Researcher: The target is a Dabb family protein from Stappia, possibly just one domain of it: MYTHIVLLQLSGLDADFHSKTEALISELKEELPFVRSYAFVRNEARRSSGYDWAILSSFDTAADHERYQASRMHRRIQDFMERYIDGLIVCDAATAPAP

The starting design is a 68-residue minibinder: VEYLQGVPKRRIWRQIREQDAYIRERRRSISAEQRRSYRRVRRELVRELQSGRGVRLETYRRFLRGQL

This is the structural model for those sequences.
């Protein structure tokens, strides 16, 4: 399994930001069935350093992660998020499969 | 025009080096259009880092979106 995590600092979120985010994730899962998991979550840690949101995603292989990175759905996520991003940190790692 | 605050220039230079390396390592999987788009944003970001006026928030956001 290959895990792709993006810790995000976001600002200026609109009233419809969360509904639009969930709609994009639903479309992503339909269009890219090879994506094992993909979620946008609030970081509940107090020790977040202002990285209050995260994308949590997983793939069967690093090659599948690269397929996602090259996809139109990835570009749509990028275009949607651009206006809100104040910072990000990326963690990419090979991980043990979830039970 | 809003300017980026609270991010040291040395951190942005490190992010540029990291993204340069990422683009180079993934040359075959990243489209030519995405590489050209990154080069345009990179050029603008470097210009603003060196300008004495600072980095615009819009420029930094355009740079960061490519790292999602």
């Amino acid at each position: 399994m290959y895990t792709h995590i993006v810790l995000l600092q976001l600002s200026g979120l609109d009233a419809d930001f969360h509904s639009k985010t969930e709609a994009l994730i639903s479309e992503l899962k339909e269009e890219l069935p090879f994506v094992r998991s993909y979620a946008f979550v609030r970081n509940e840690a107090r020790r977040s350093s202002g990285y209050d949101w995260a994308i949590l995603s997983s793939f069967d292989t690093a090659a599948d992660h690269e397929r996602y990175q090259a996809s139109r759905m990835h570009r749509r996520i990028q275009d949607f998020m651009e206006r809100y991003i104040d910072g990000l940190i990326v963690c990419d790692a090979a991980t043990a499969p979830a039970p | 025009v809003e300017y980026l605050q609270g991010v040291p220039k040395r951190r942005i230079w490190r992010q540029i080096r990291e993204q340069d390396a990422y683009i180079r390592e993934r040359r075959r999987s990243i489209s030519a259009e995405q590489r050209r788009s990154y080069r345009r944003v990179r050029r603008e970001l470097v210009r603003e880092l060196q300008s004495g006026r600072g980095v615009r928030l819009e420029t930094y956001r355009r740079f960061l979106r490519g790292q999602l």

What does the site look like?

Modeller: The target offers a helical stretch from H65 to Y84, strand residues including D86, G87 and L88, and loop residues such as S11 and I85. It mixes acidic and greasy side chains. The binder meets it with Y22 and R26 on helix 1, several residues on helix 3, and the terminal L68. All structures and outcomes here are computed predictions, not experimental observations.

Researcher: What happens with Q15R/R65D/G66N?

Modeller: The modelled interface deteriorates sharply, with no reliable pose. Binder R65, on helix 3, forms salt bridges with target D79 and E82, whereas Q15 and G66 only graze the target. Aspartate would face those acids with a like charge, a plausible cause, though the swaps aren't separated.

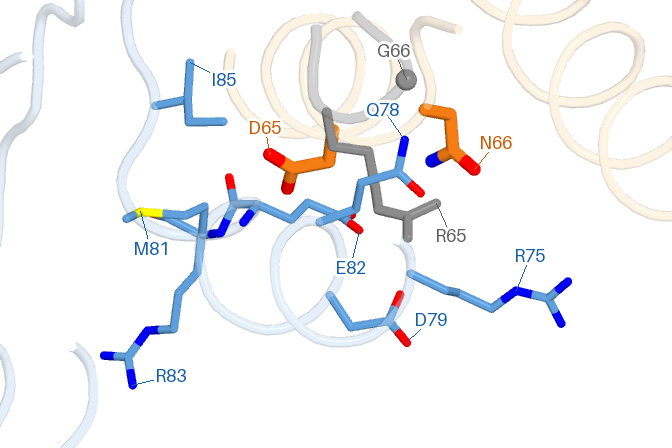
R65D and G66N overlaid on the starting pose near target Q78, D79 and E82, with old side chains gray, new ones orange and target residues blue. Only one of the repeated predictions is pictured each time, with dashes for its possible hydrogen bonds; the discussion ignores those that don't recur across predictions.

Researcher: And Q34M/Q67M?

Modeller: This ranks better and becomes the current lead. On binder helix 3, M67 rests against target L88 as the glutamine did, and its nonpolar side chain may suit that leucine better. M34, on helix 2, only brushes target Q69. Either swap could be responsible.

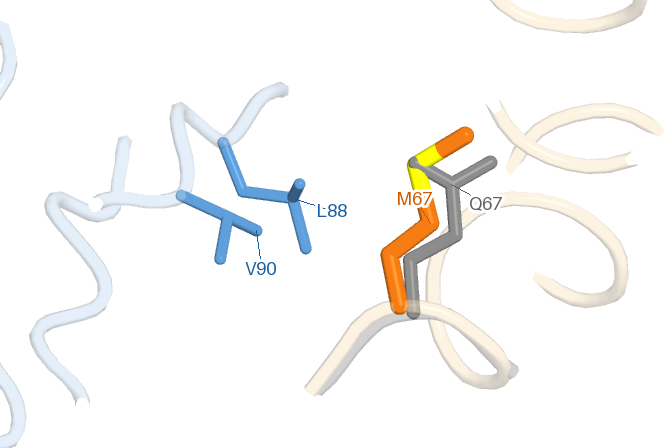
Q67M beside target L88 and V90.

Researcher: What about Q15V/L68Q?

Modeller: The predicted effect is strongly negative. Binder L68 nestles among target Q78, M81, I85 and L88. Glutamine keeps the backbone hydrogen bonds and adds one to target H4, but loses M81 and L88, suggesting that this greasy hollow needs a nonpolar occupant. V15 also gives up a faint touch on L88.

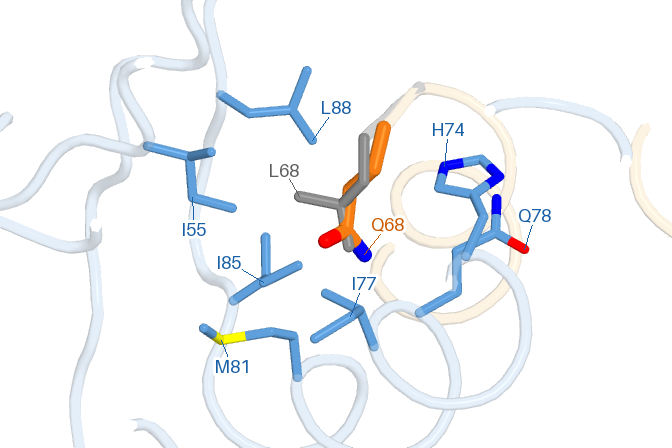
L68Q among target I77, Q78, M81, I85 and L88.

Researcher: How does R26H/R61E fare?

Modeller: It ranks far worse, and no dependable pose emerges. Binder R26 pairs with target E66. Binder R61, on helix 3, pairs with D86 and hydrogen-bonds to S11 and the backbone of R83 and I85. Histidine is shorter and mostly neutral, and glutamate reverses the charge, so both salt bridges probably go.

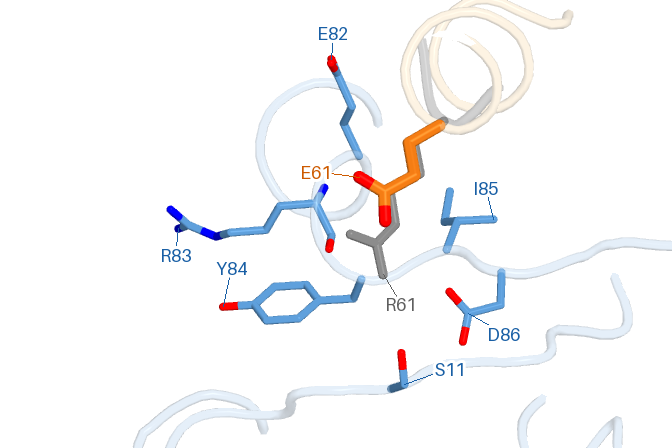
R61E overlaid on the lead's pose near target S11, R83, I85 and D86.

Researcher: What does R62P/M67G do?

Modeller: It is predicted to be very harmful, leaving the pose uncertain. Binder R62 lies against target E82, and M67 against L88. Besides removing those side chains, proline and glycine both tend to destabilize helices, so helix 3 itself may suffer.

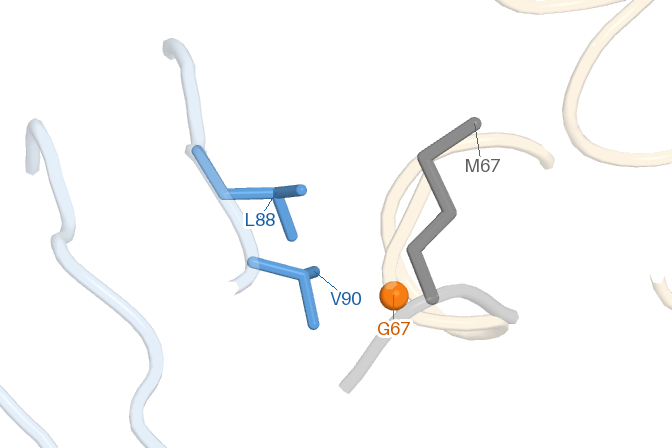
M67G overlaid on the lead's pose beside target L88 and V90.

Researcher: And E33D/L57K/E58A?

Modeller: The modelled interface improves, making this the current lead. Binder positions 33, on helix 2, and 58, on helix 3, have no lasting target contact, and K57 merely grazes target D86, as the leucine did. Adding a positive charge and removing a negative one near that acid may help, but the contacts don't show why it gains.

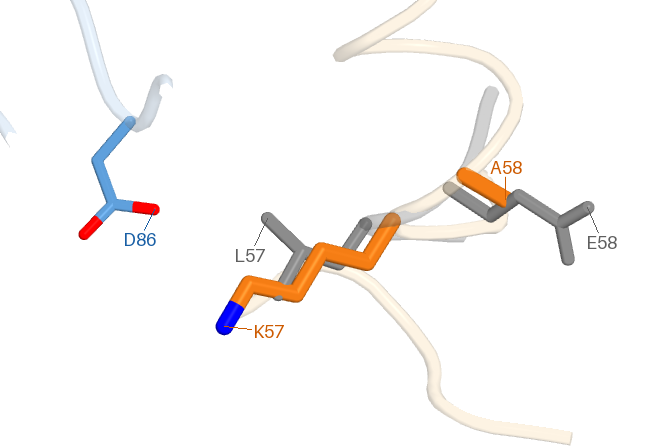
L57K and E58A with target D86.

Researcher: What comes of Y22I/L64Y?

Modeller: It is expected to be a much weaker binder, without a trustworthy pose. Isoleucine can't make the hydrogen bond that binder Y22 forms with target Q69 in the starting design. Binder L64, on helix 3, lies against target I85, G87 and L88, where a tyrosine may be too bulky.

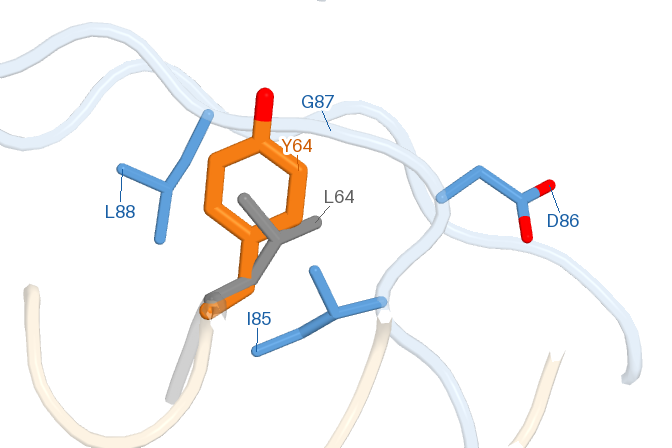
L64Y beside target I85, D86, G87 and L88.

Researcher: How about Q19H/S37E?

Modeller: That ranks worse. On binder helix 2, E37 gains a salt bridge to target R75 that serine lacked, while position 19 on helix 1 stays out of steady contact. Elsewhere, binder R65 comes near the like-charged R75 and loses packing on D79, and L68 loses contact with H4 and I85. Those shifts may outweigh the new pair.

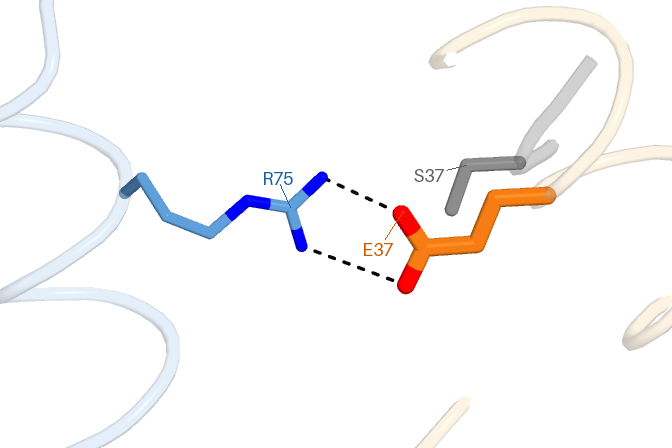
S37E with target R75.

Researcher: And R26N/R61Y?

Modeller: The predicted effect is heavily negative, with no settled pose. Both binder arginines become neutral, so neither can form its salt bridge, to target E66 or D86. That suggests avoiding repulsion isn't enough, and at least one of these positions needs arginine's charge or reach.

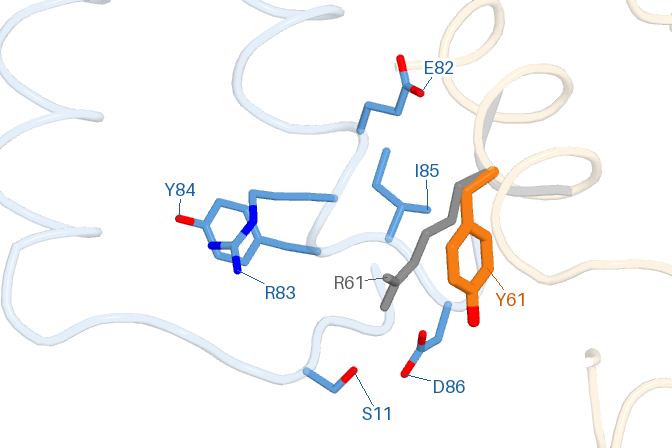
R61Y overlaid on the lead's pose near target S11, Y84, I85 and D86.

Researcher: What about R62N/R65E?

Modeller: The modelled interface deteriorates badly, and the binder can't be placed reliably. Both of these helix 3 arginines lie against target E82, and R65 also pairs with D79. The swaps strip positive charge from beside an acidic patch and add an acid, which probably repels it.

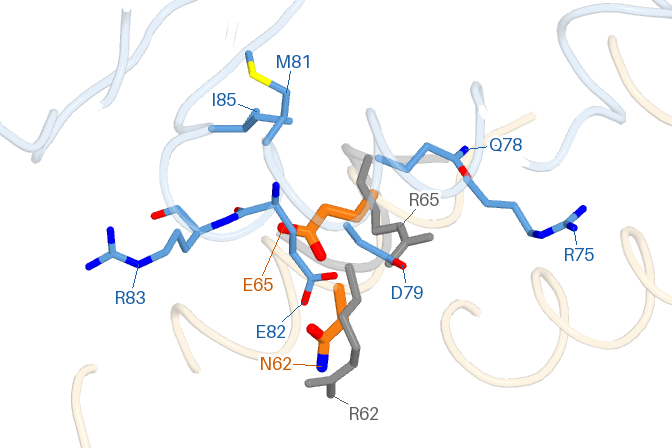
R65E and R62N overlaid on the lead's pose near target Q78, D79 and E82.

Researcher: How does Q15R/S29E/R65F do?

Modeller: It ranks far worse, with no credible pose. Phenylalanine at binder position 65 could pack but can't replace arginine's salt bridges or its side-chain hydrogen bond to target Q78. Binder S29, on helix 1, touches target E66, so glutamate there may add repulsion. The part played by R15 is unclear.

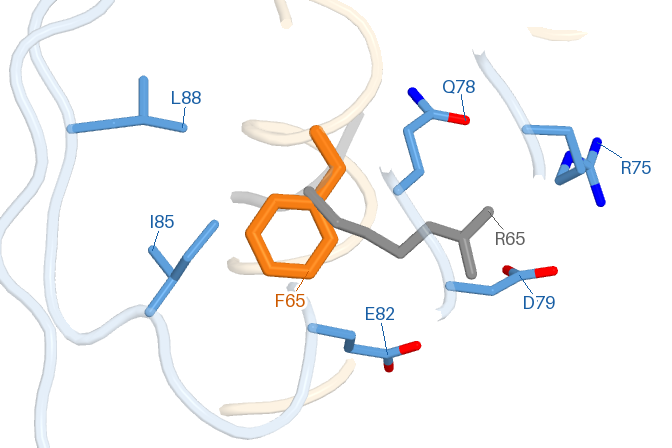
R65F near target Q78, D79 and E82.

Researcher: And Q15W/M67A?

Modeller: This is expected to be a weaker binder. On binder helix 1, W15 packs against target L88, which glutamine only skimmed. A67 still touches L88, but alanine offers much less surface than methionine, and the tryptophan may not make up for that.

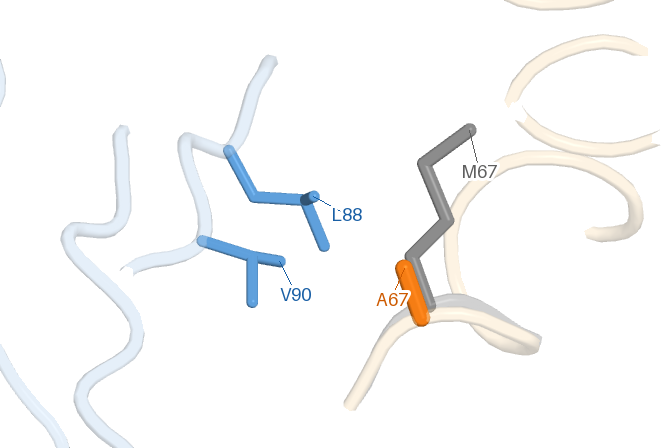
M67A beside target L88 and V90.

Researcher: What happens with R65Y/G66A?

Modeller: The pair is predicted to be severely harmful, and the pose is unresolved. Binder G66 hardly meets target Q78, and alanine usually suits a helix. Suspicion therefore falls on Y65, which can hydrogen-bond but offers no positive charge to target D79 and E82.

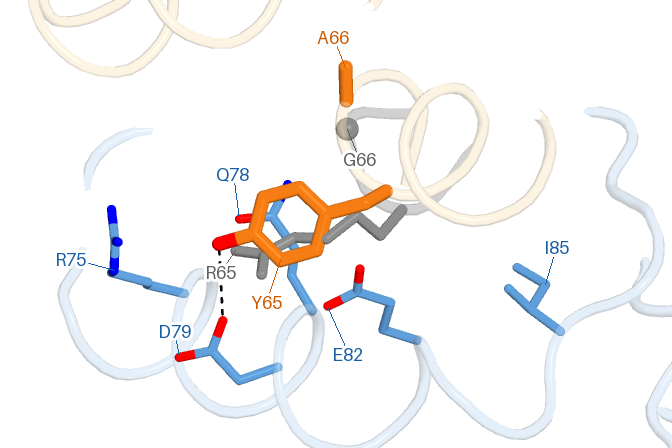
R65Y and G66A near target Q78, D79 and E82.

Researcher: What about M34I/R61Y/R65L?

Modeller: It ranks much worse, again lacking a reliable pose. Binder M34 has no steady target contact in the current lead. The other swaps remove the charges that pair helix 3 with target D79, E82 and D86, which seems the likelier cause.

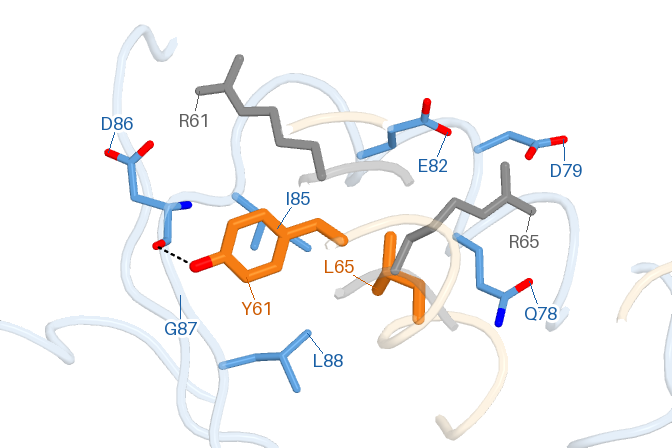
R61Y and R65L near target D79, E82, I85 and D86.

Researcher: And M34R/L64F?

Modeller: The predicted effect is strongly negative. Binder R34 gains a salt bridge to target E66 and a hydrogen bond to Q69, and F64 touches the same I85, G87 and L88 as leucine. However, binder R61 loses packing on target Y84, and R65 on D79. The larger ring may nudge helix 3 out of place, though R34 could also be responsible.

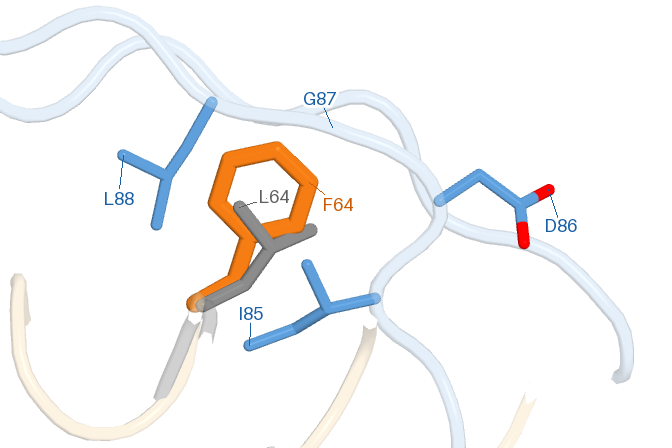
L64F against target I85, G87 and L88.

Researcher: How does K57E/G66S fare?

Modeller: The modelled interface deteriorates. Binder E57 loses lysine's light touch on target D86, as like charges might, while S66 grazes Q78 much as glycine did. Binder R61, R65 and L68 also shed some contact, so the loss may be spread across the interface.

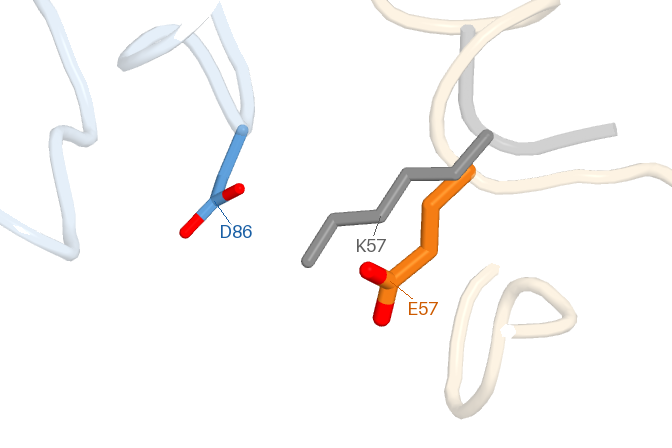
K57E with target D86.

Researcher: What does S29N/S37A/M67F do?

Modeller: It is predicted to be harmless, ranking about level, so the current lead stays. Binder N29 adds a hydrogen bond to target E66, and A37 makes no steady contact. F67 reaches target V90 as well as L88, but binder L68 loses its hold on L88, so gains and losses may cancel.

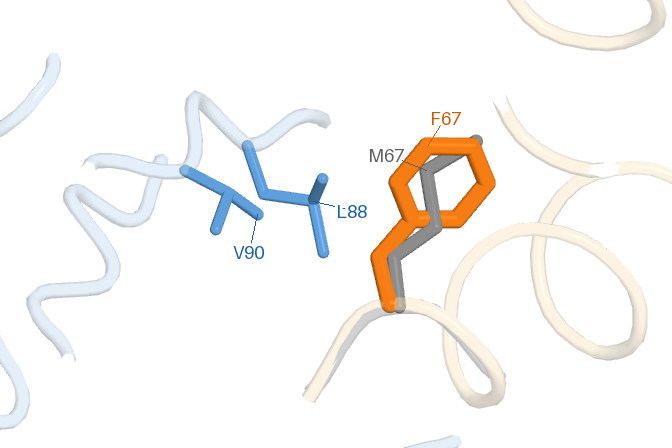
M67F beside target L88 and V90.

Researcher: And S31P/S37E?

Modeller: This ranks better and becomes the current lead. In a binder loop, P31 packs against target A70, where serine had no steady contact, and proline may also stiffen that loop. E37 again pairs with target R75, with binder R65 close to that like charge. S37E also appears in a variant that ranks worse, so its companion swap seems to matter.

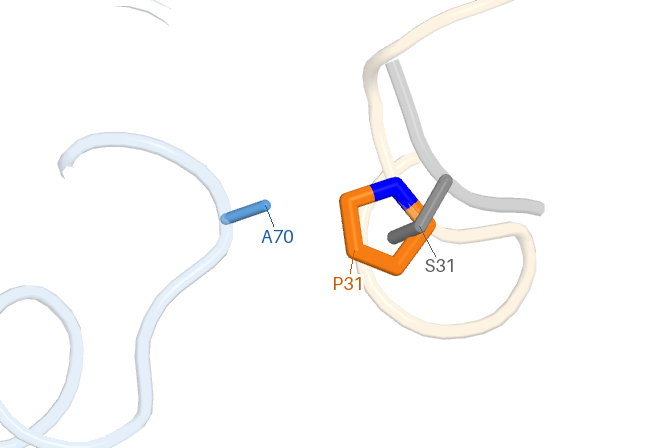
S31P beside target A70.

Researcher: What about R61H/L64Y/L68M?

Modeller: It is expected to be a far weaker binder, with no dependable pose. Histidine lacks the reach and steady charge that binder R61 brings to target D86, tyrosine may crowd G87, and methionine may fit the hollow by M81 and I85 less snugly than leucine. Any of these could contribute.

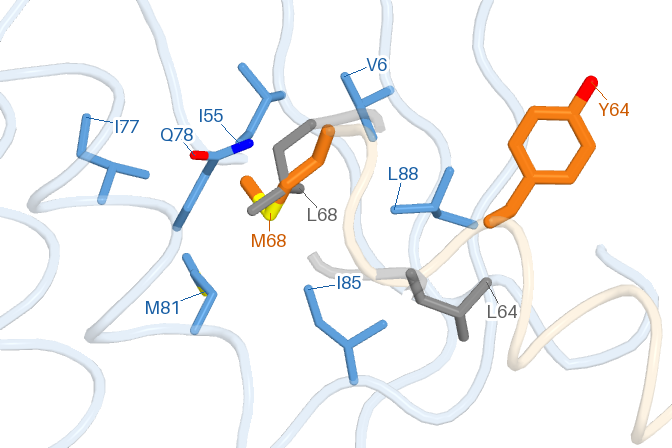
L68M and L64Y near target I77, M81, I85 and L88.

Researcher: Which design is best overall?

Modeller: The one carrying S31P/E33D/Q34M/S37E/L57K/E58A/Q67M, which ranks far better than the start and has a confidently predicted interface: VEYLQGVPKRRIWRQIREQDAYIRERRRSIPADMRREYRRVRRELVRELQSGRGVRKATYRRFLRGML

In this model, binder K57 forms a salt bridge with target D86, and M34 joins P31 against target A70.

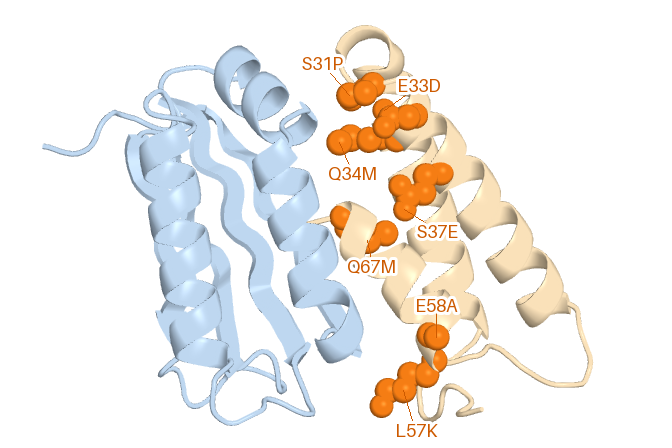
The final complex, with the target pale blue, the binder pale orange and side chains that differ from the start as orange spheres.

Researcher: So what does this target want from a binder?

Modeller: The predictions favor positive charge facing its acids: binder R61 at target D86, R65 at D79 and E82, and R26 at E66, with R62 and K57 in support. They also favor well-fitted nonpolar side chains: binder L64 against target I85, G87 and L88, L68 in the hollow by I77, M81 and I85, and a sizeable residue such as methionine at 67 against L88. At the edge, the best model has binder P31 on target A70 and E37 paired with R75.

Every variant combines swaps, so these preferences are inferences. The predictions argue against replacing those arginines with acidic or neutral residues, putting an aromatic ring at binder position 64 or a polar side chain at 68, shrinking 67, and placing proline within helix 3. New contacts at the edge don't appear to make up for disturbing this core.